User: The target is the peptidoglycan-associated lipoprotein from Rhodospirillales: MTDSRRDFLLRFAATALAAGTAGCQSAPEHSELFGDKITPHVVYGVPPNPLGDFVSSVGDKVYFDTDRSLLRADSKAILDRQAEWARRNPAFTFTVEGHADERGTREYNLALAEKRAQTVKMYLAARGVDHKRITVVSYGKERPAALGSNEAAWAQNRRAVTIPHP

The starting minibinder is: QLFGGFSEKEVLIMFAYATVLVEAGAPPPSPLLRRFVEALRRELEAAGGANVSFRREFRVFKRLFRRLSREERRELLRAARRAA

Here is the predicted structure of the unmutated complex.
């Protein structure tokens, strides 16, 4: 019963909605000869640095307008790629961090950042990522990406960040 | 304890959950919350729909939340925690 209530959000936004030295040592030294200095990252069909691939190829951040938690079109494009990446990498789980700029109270910004992260989670779930793989955390205004009391800094801080975990 | 024995964090996760539920067009998580969800949907639409600012959403939520019974508030918190 309670599990079907969690799947409630899934049903509306989730997938349902819609040579070597084997004896020597488990040695990374053989991997060093082939993995990071000699072999390109495509040798295994999987990037050698999946986290770096997520950030560089997909994008880990989406940005919001002032006082909004609505996803912009450019944000949806990034989240579609995140969802595809998550489907290709089923062993990963994710944390979505919500953030806000400095303006307003701590309480207000905790709520705004929470809603930003929840909106991202729901969007990813609607694109086929099992909601149980996604945890939401709100940092309000406590973790700025950029310092300064100006629009350039504020724009960098109005964000949600998706963090993959192997 | 800001709202009848609920912490700020508890109120915030209920708010985020309830507004996301409404934006998704989702049915209420239980029959006990049906009127609340329906009222929230109506008032957010009247306040601007997709153009509603977050500040106005929070004001609408707080007004409706204050009308809930103790049992309704606990049910909403339970649903919100399971979704978070």
């Amino acid at each position: 019963m309670t599990d079907s209530r969690r799947d409630f959000l899934l049903r509306f936004a989730a997938t349902a909605l819609a040579a070597g030295t084997a004896g020597c040592q488990s040695a990374p030294e053989h991997s060093e000869l082939f993995g990071d200095k000699i072999t390109p990252h495509v040798v295994y069909g999987v990037p050698p640095n999946p986290l770096g691939d997520f950030v560089s190829s997909v994008g880990d951040k989406v940005y919001f307008d002032t006082d909004r938690s609505l996803l912009r079109a450019d944000s949806k494009a990034i989240l579609d790629r995140q969802a595809e990446w998550a489907r290709r990498n089923p062993a990963f789980t994710f944390t979505v961090e919500g953030h806000a700029d400095e303006r307003g109270t701590r309480e207000y910004n905790l709520a705004l950042a929470e809603k930003r992260a929840q909106t991202v989670k729901m969007y990813l779930a609607a694109r086929g990522v099992d909601h149980k793989r996604i945890t939401v955390v709100s940092y309000g205004k406590e973790r700025p990406a950029a310092l300064g009391s100006n629009e350039a800094a504020w724009a960098q801080n109005r964000r949600a960040v998706t963090i993959p975990h192997p | 304890q800001l709202f009848g024995g609920f912490s700020e964090k508890e109120v915030l996760i209920m708010f985020a959950y309830a507004t996301v539920l409404v934006e998704a067009g989702a049915p209420p998580p239980s029959p006990l919350l049906r009127r609340f969800v329906e009222a929230l949907r109506r008032e957010l639409e009247a306040a601007g729909g997709a153009n509603v600012s977050f500040r106005r959403e929070f004001r609408v939520f707080k007004r409706l939340f204050r009308r809930l019974s103790r049992e309704e508030r606990r049910e909403l918190l339970r649903a919100a925690r399971r979704a978070a």

How does it sit?

Reply: All structures and binding effects here are inferred by computation, not observed. The binder's first helix lies along the target helix running through A111, K115 and M122. On the binder's third helix, F54 rests among target D67, Y108, A111, L112 and K115. Binder E23 and E57 both form salt bridges with K115.

User: Take this design as the reference. Its A16 sits against target E114, K115 and Q118. What does A16->G do?

Reply: The variant is predicted to bind worse, and no reliable pose emerges. Glycine removes the methyl group and may loosen the helix.

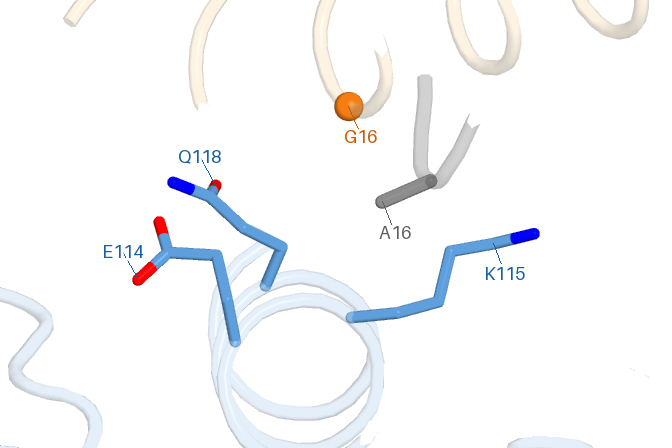
A16->G near target E114, K115 and Q118, with the old side chain gray, the new orange and target residues blue. Dashes in these pictures mark polar contacts in a single prediction; a bond that most other predictions lack is treated as absent in the text.

User: What about E57->S, at one of the salt bridges to target K115?

Reply: Predicted binding is essentially unchanged. Serine only grazes K115, so that bridge seems dispensable in this pose.

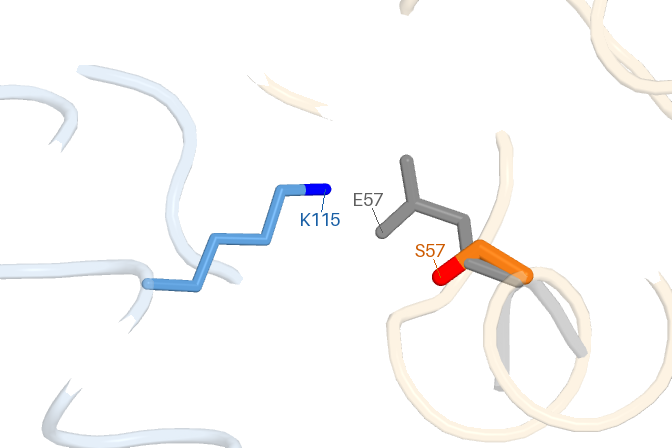
E57->S beside target K115.

User: Binder L12 leans on target L110 and A111. And L12->F?

Reply: The calculation is indifferent. The ring meets A111 but not L110, and the extra bulk apparently adds nothing.

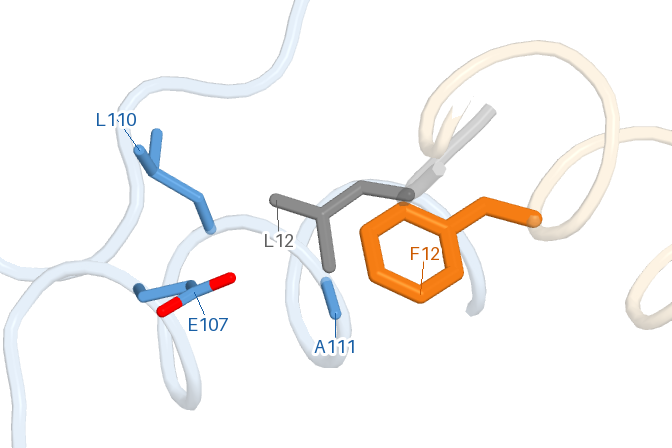
L12->F with target E107, L110 and A111.

User: And E23->Q, at the other bridge to target K115?

Reply: It is expected to enhance affinity greatly, and becomes the reference. The pose shifts: Q23 nestles against target L70, L71 and K76, hydrogen-bonding to L71's backbone and, through its own backbone, to K76. Unlike glutamate, the amide can donate hydrogen bonds, which probably suits this loop. Binder K9 also pairs with target E114, T19 reaches target L70, and E57 bonds to target S69.

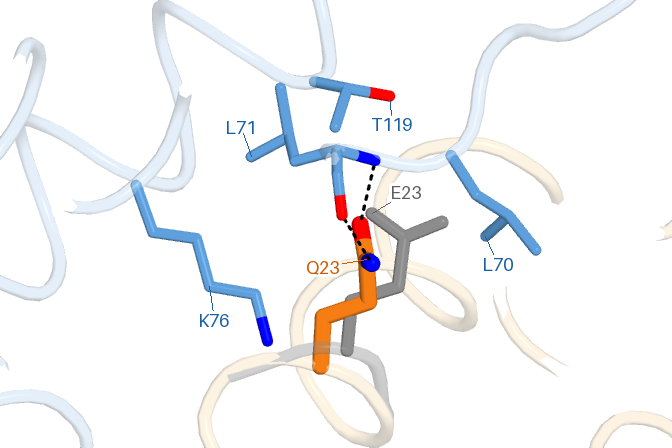
E23->Q with target L70, L71, K76 and T119, the old binder overlaid on the new pose.

User: Binder A83 now touches target M122. How does A83->E fare?

Reply: It is strongly disfavored by the calculation. The binder docks differently, and E83 has no lasting contact. A charge probably suits the nonpolar methionine poorly.

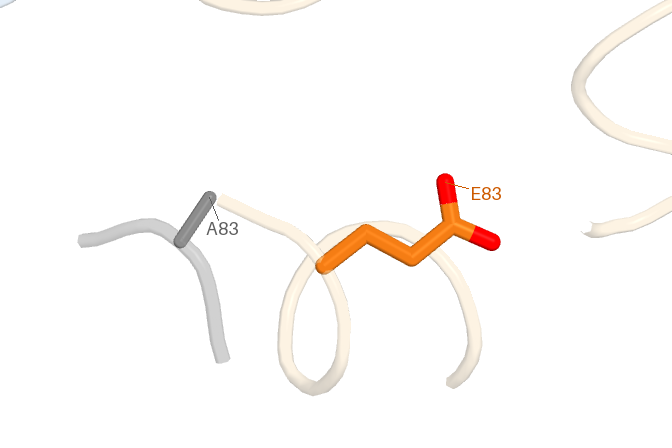
A83->E, the old binder overlaid on the new pose.

User: Binder L21 makes no consistent target contact. What about L21->K?

Reply: Predicted binding is much worse. Lysine makes none either, but binder Y17 and A83 both leave target M122. Leucine may support the binder's own packing.

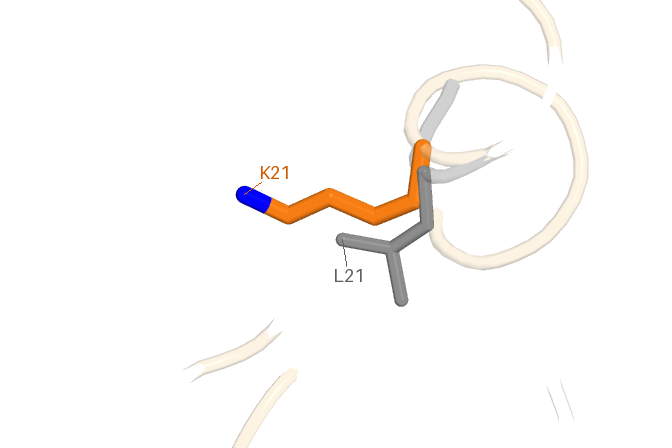
L21->K, the old binder overlaid on the new pose.

User: Binder F54 contacts target D67, Y108, L112 and K115, with a backbone hydrogen bond to D67. What happens with F54->D?

Reply: A large loss of affinity is expected. In a different pose, aspartate touches target R68, bonds to S69 and pairs with K115. These polar contacts apparently cannot replace the ring's packing.

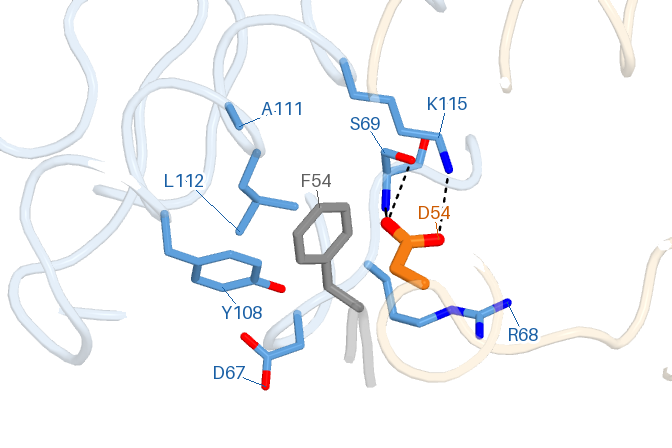
F54->D with target D67, R68, S69, Y108, A111, L112 and K115.

User: Back at binder L21, with no regular target partner, what does L21->Y do?

Reply: This is computed to be highly unfavorable. The pose moves, and tyrosine finds no partner either. Together with lysine, this suggests that leucine's particular shape matters within the binder.

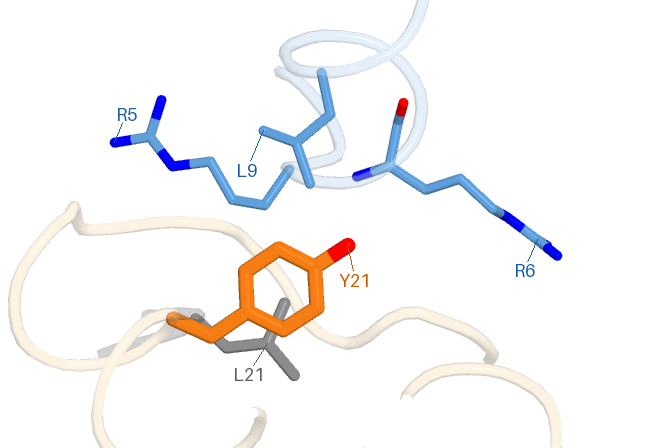
L21->Y with target R5, R6 and L9, the old binder overlaid on the new pose.

User: Binder A24 has no stable contact in this reference. And A24->K?

Reply: The variant is predicted to bind far worse. Lysine just brushes target A126, while binder T19 loses target L70, and Q23 loses its L71 packing and K76 bond. A long side chain may disturb the neighboring loop contacts.

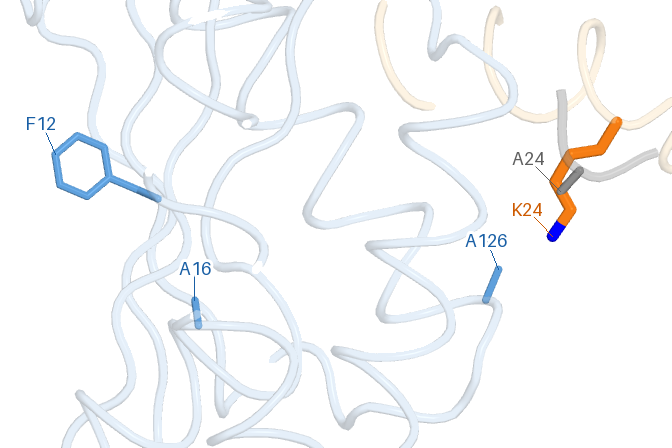
A24->K with target F12, A16 and A126.

User: Binder L12 now lies against target E114 and K115. What about L12->R?

Reply: The calculation favors it, making it the new reference. Arginine packs along E114 and forms a salt bridge with it, while binder K9 gives up its own. The T19 contact with target L70 and F54's packing against target D67 also go. Matching the acid's charge probably supplies what leucine and phenylalanine cannot.

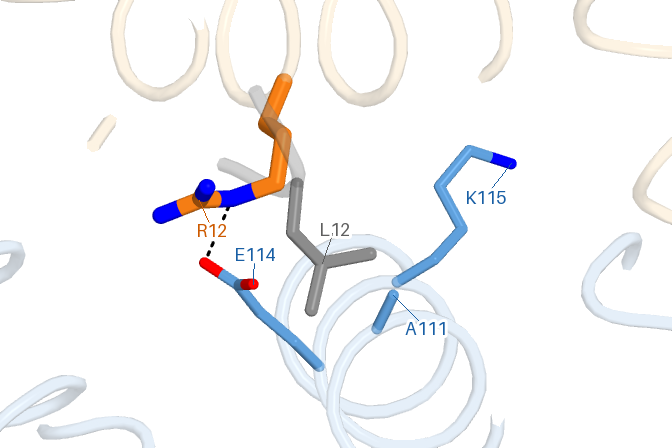
L12->R with target A111, E114 and K115.

User: Here binder A16 meets target K115 and M122. What does A16->G do in this setting?

Reply: It is expected to reduce affinity sharply. Glycine scarcely reaches K115, the pose shifts, and binder Q23 loses target L71. Both glycine variants suggest that alanine provides packing or helix stability.

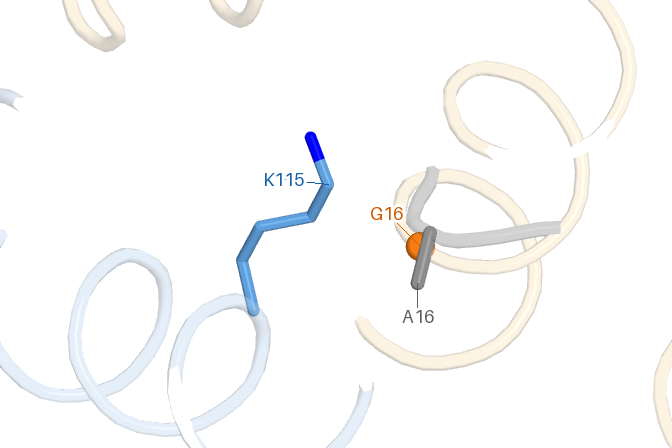
A16->G beside target K115, the old binder overlaid on the new pose.

User: And Q1->M, at a binder terminus with no persistent target contact?

Reply: The calculation strongly disfavors it. Methionine gains no contact, yet the pose shifts and binder A16 and Y17 leave target M122. The contacts do not explain why.

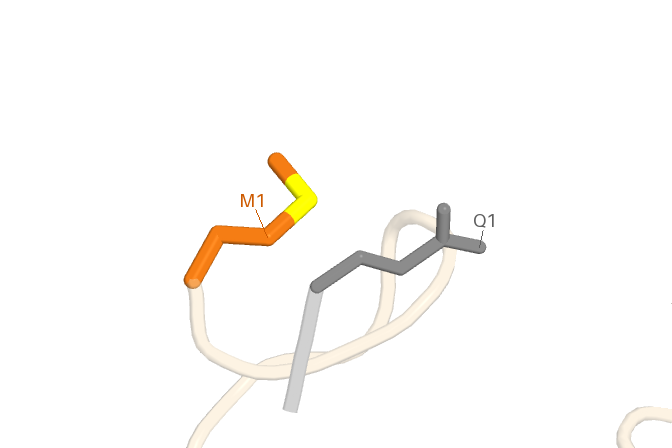
Q1->M, the old binder overlaid on the new pose.

User: Binder F54 sits among target Y108, A111, L112 and K115, still bonded to D67's backbone. What about F54->R?

Reply: Much weaker binding is predicted. Arginine only skims target R68 and L70, and in the shifted pose binder R12 loses target E114. With either charge disfavored, this site seems to need a hydrophobic group.

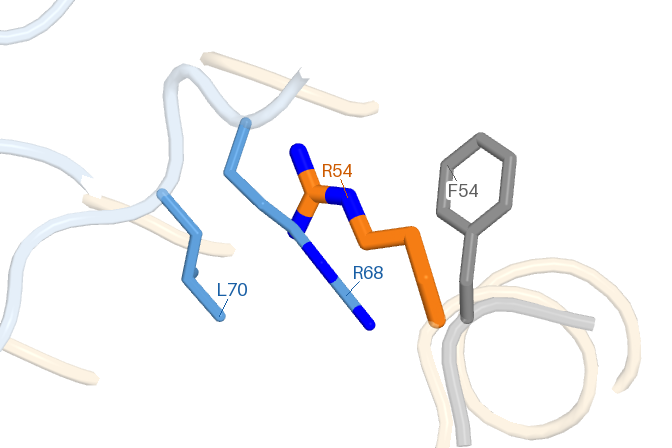
F54->R with target R68 and L70, the old binder overlaid on the new pose.

User: Binder A24 now rests on target Y123, its backbone bonded to R127. How does A24->E fare?

Reply: It is computed to be very unfavorable. Glutamate holds neither contact, the binder shifts, and its V20 also leaves Y123. As with lysine, a long charged side chain probably fits poorly.

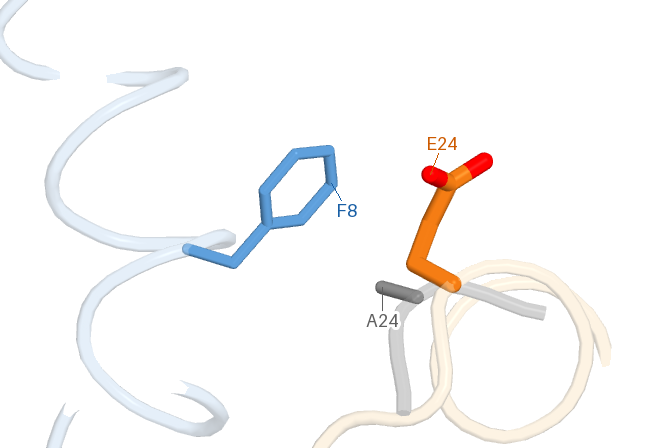
A24->E with target F8, the old binder overlaid on the new pose.

User: The backbone of binder N51 bonds to target R68. And N51->D?

Reply: This variant is predicted to bind much worse. Despite its opposite charge, aspartate hardly meets R68, and the shifted binder loses V20 and A24 packing against target Y123. The mutation may alter the binder loop's shape.

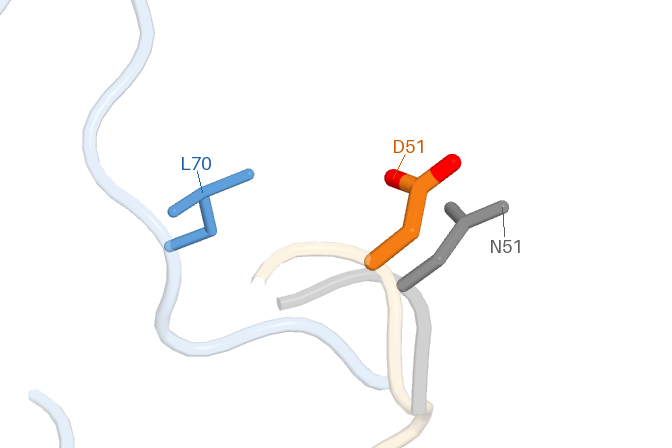
N51->D with target L70, the old binder overlaid on the new pose.

User: Binder A84 bonds through its backbone to target H131. What does A84->L do?

Reply: Expected affinity drops steeply. Leucine packs against target M122 and its backbone bonds to K121, while binder A16 and Y17 lose M122 as the pose shifts. It may compete with the first helix for that surface.

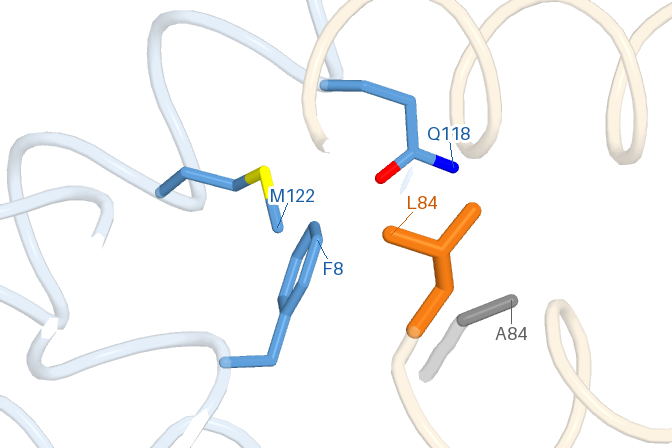
A84->L with target F8, Q118 and M122, the old binder overlaid on the new pose.

User: What about L77->K, where the binder makes no sustained target contact?

Reply: It is computed to be about neutral, so the reference stays. Lysine also stays off the target, and a few contacts appear elsewhere, including binder I13 with target M122. The position seems to tolerate charge.

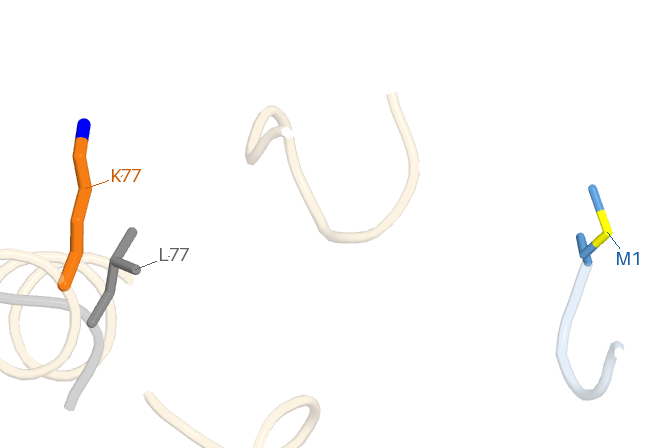
L77->K with target M1.

User: Binder E10 also lacks a regular target partner. And E10->G?

Reply: It is heavily disfavored by the calculation. Glycine makes no contact, the pose shifts, and binder V20 and Q23 lose target Y123 and L71, respectively. Glycine may destabilize the first helix.

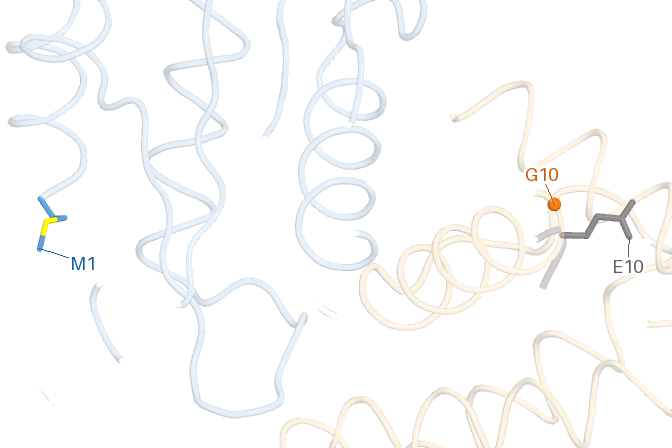
E10->G with target M1.

User: Which design is best overall, and what does this target want?

Reply: The best carries E23->Q and L12->R. It has a confidently modelled interface and is predicted to bind far better than the start: QLFGGFSEKEVRIMFAYATVLVQAGAPPPSPLLRRFVEALRRELEAAGGANVSFRREFRVFKRLFRRLSREERRELLRAARRAA

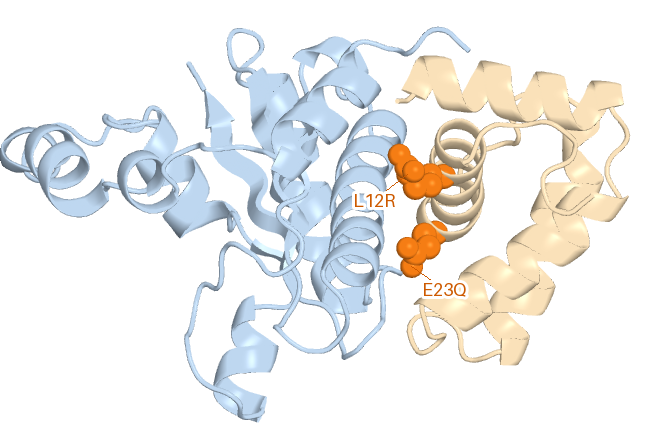
The final complex, target pale blue and binder pale orange, with side chains that differ from the start as orange spheres.

The predictions favor a binder that spans the target's helix and neighboring loop. They favor a neutral amide at binder position 23 for target L71 and K76, arginine at 12 for target E114, and phenylalanine at 54 against target Y108, A111, L112 and K115. Binder A16, Y17, V20, A24 and A83 cover the nonpolar surface around target M122 and Y123, while the backbones of N51 and A84 bond to target R68 and H131.

They favor keeping alanine at binder positions 16, 24, 83 and 84, asparagine at 51, and L21 and Q1 despite their lack of direct contacts. They disfavor glycine at 10 or 16, charge at 24, 51, 54 or 83, and extra bulk at 21 or 84.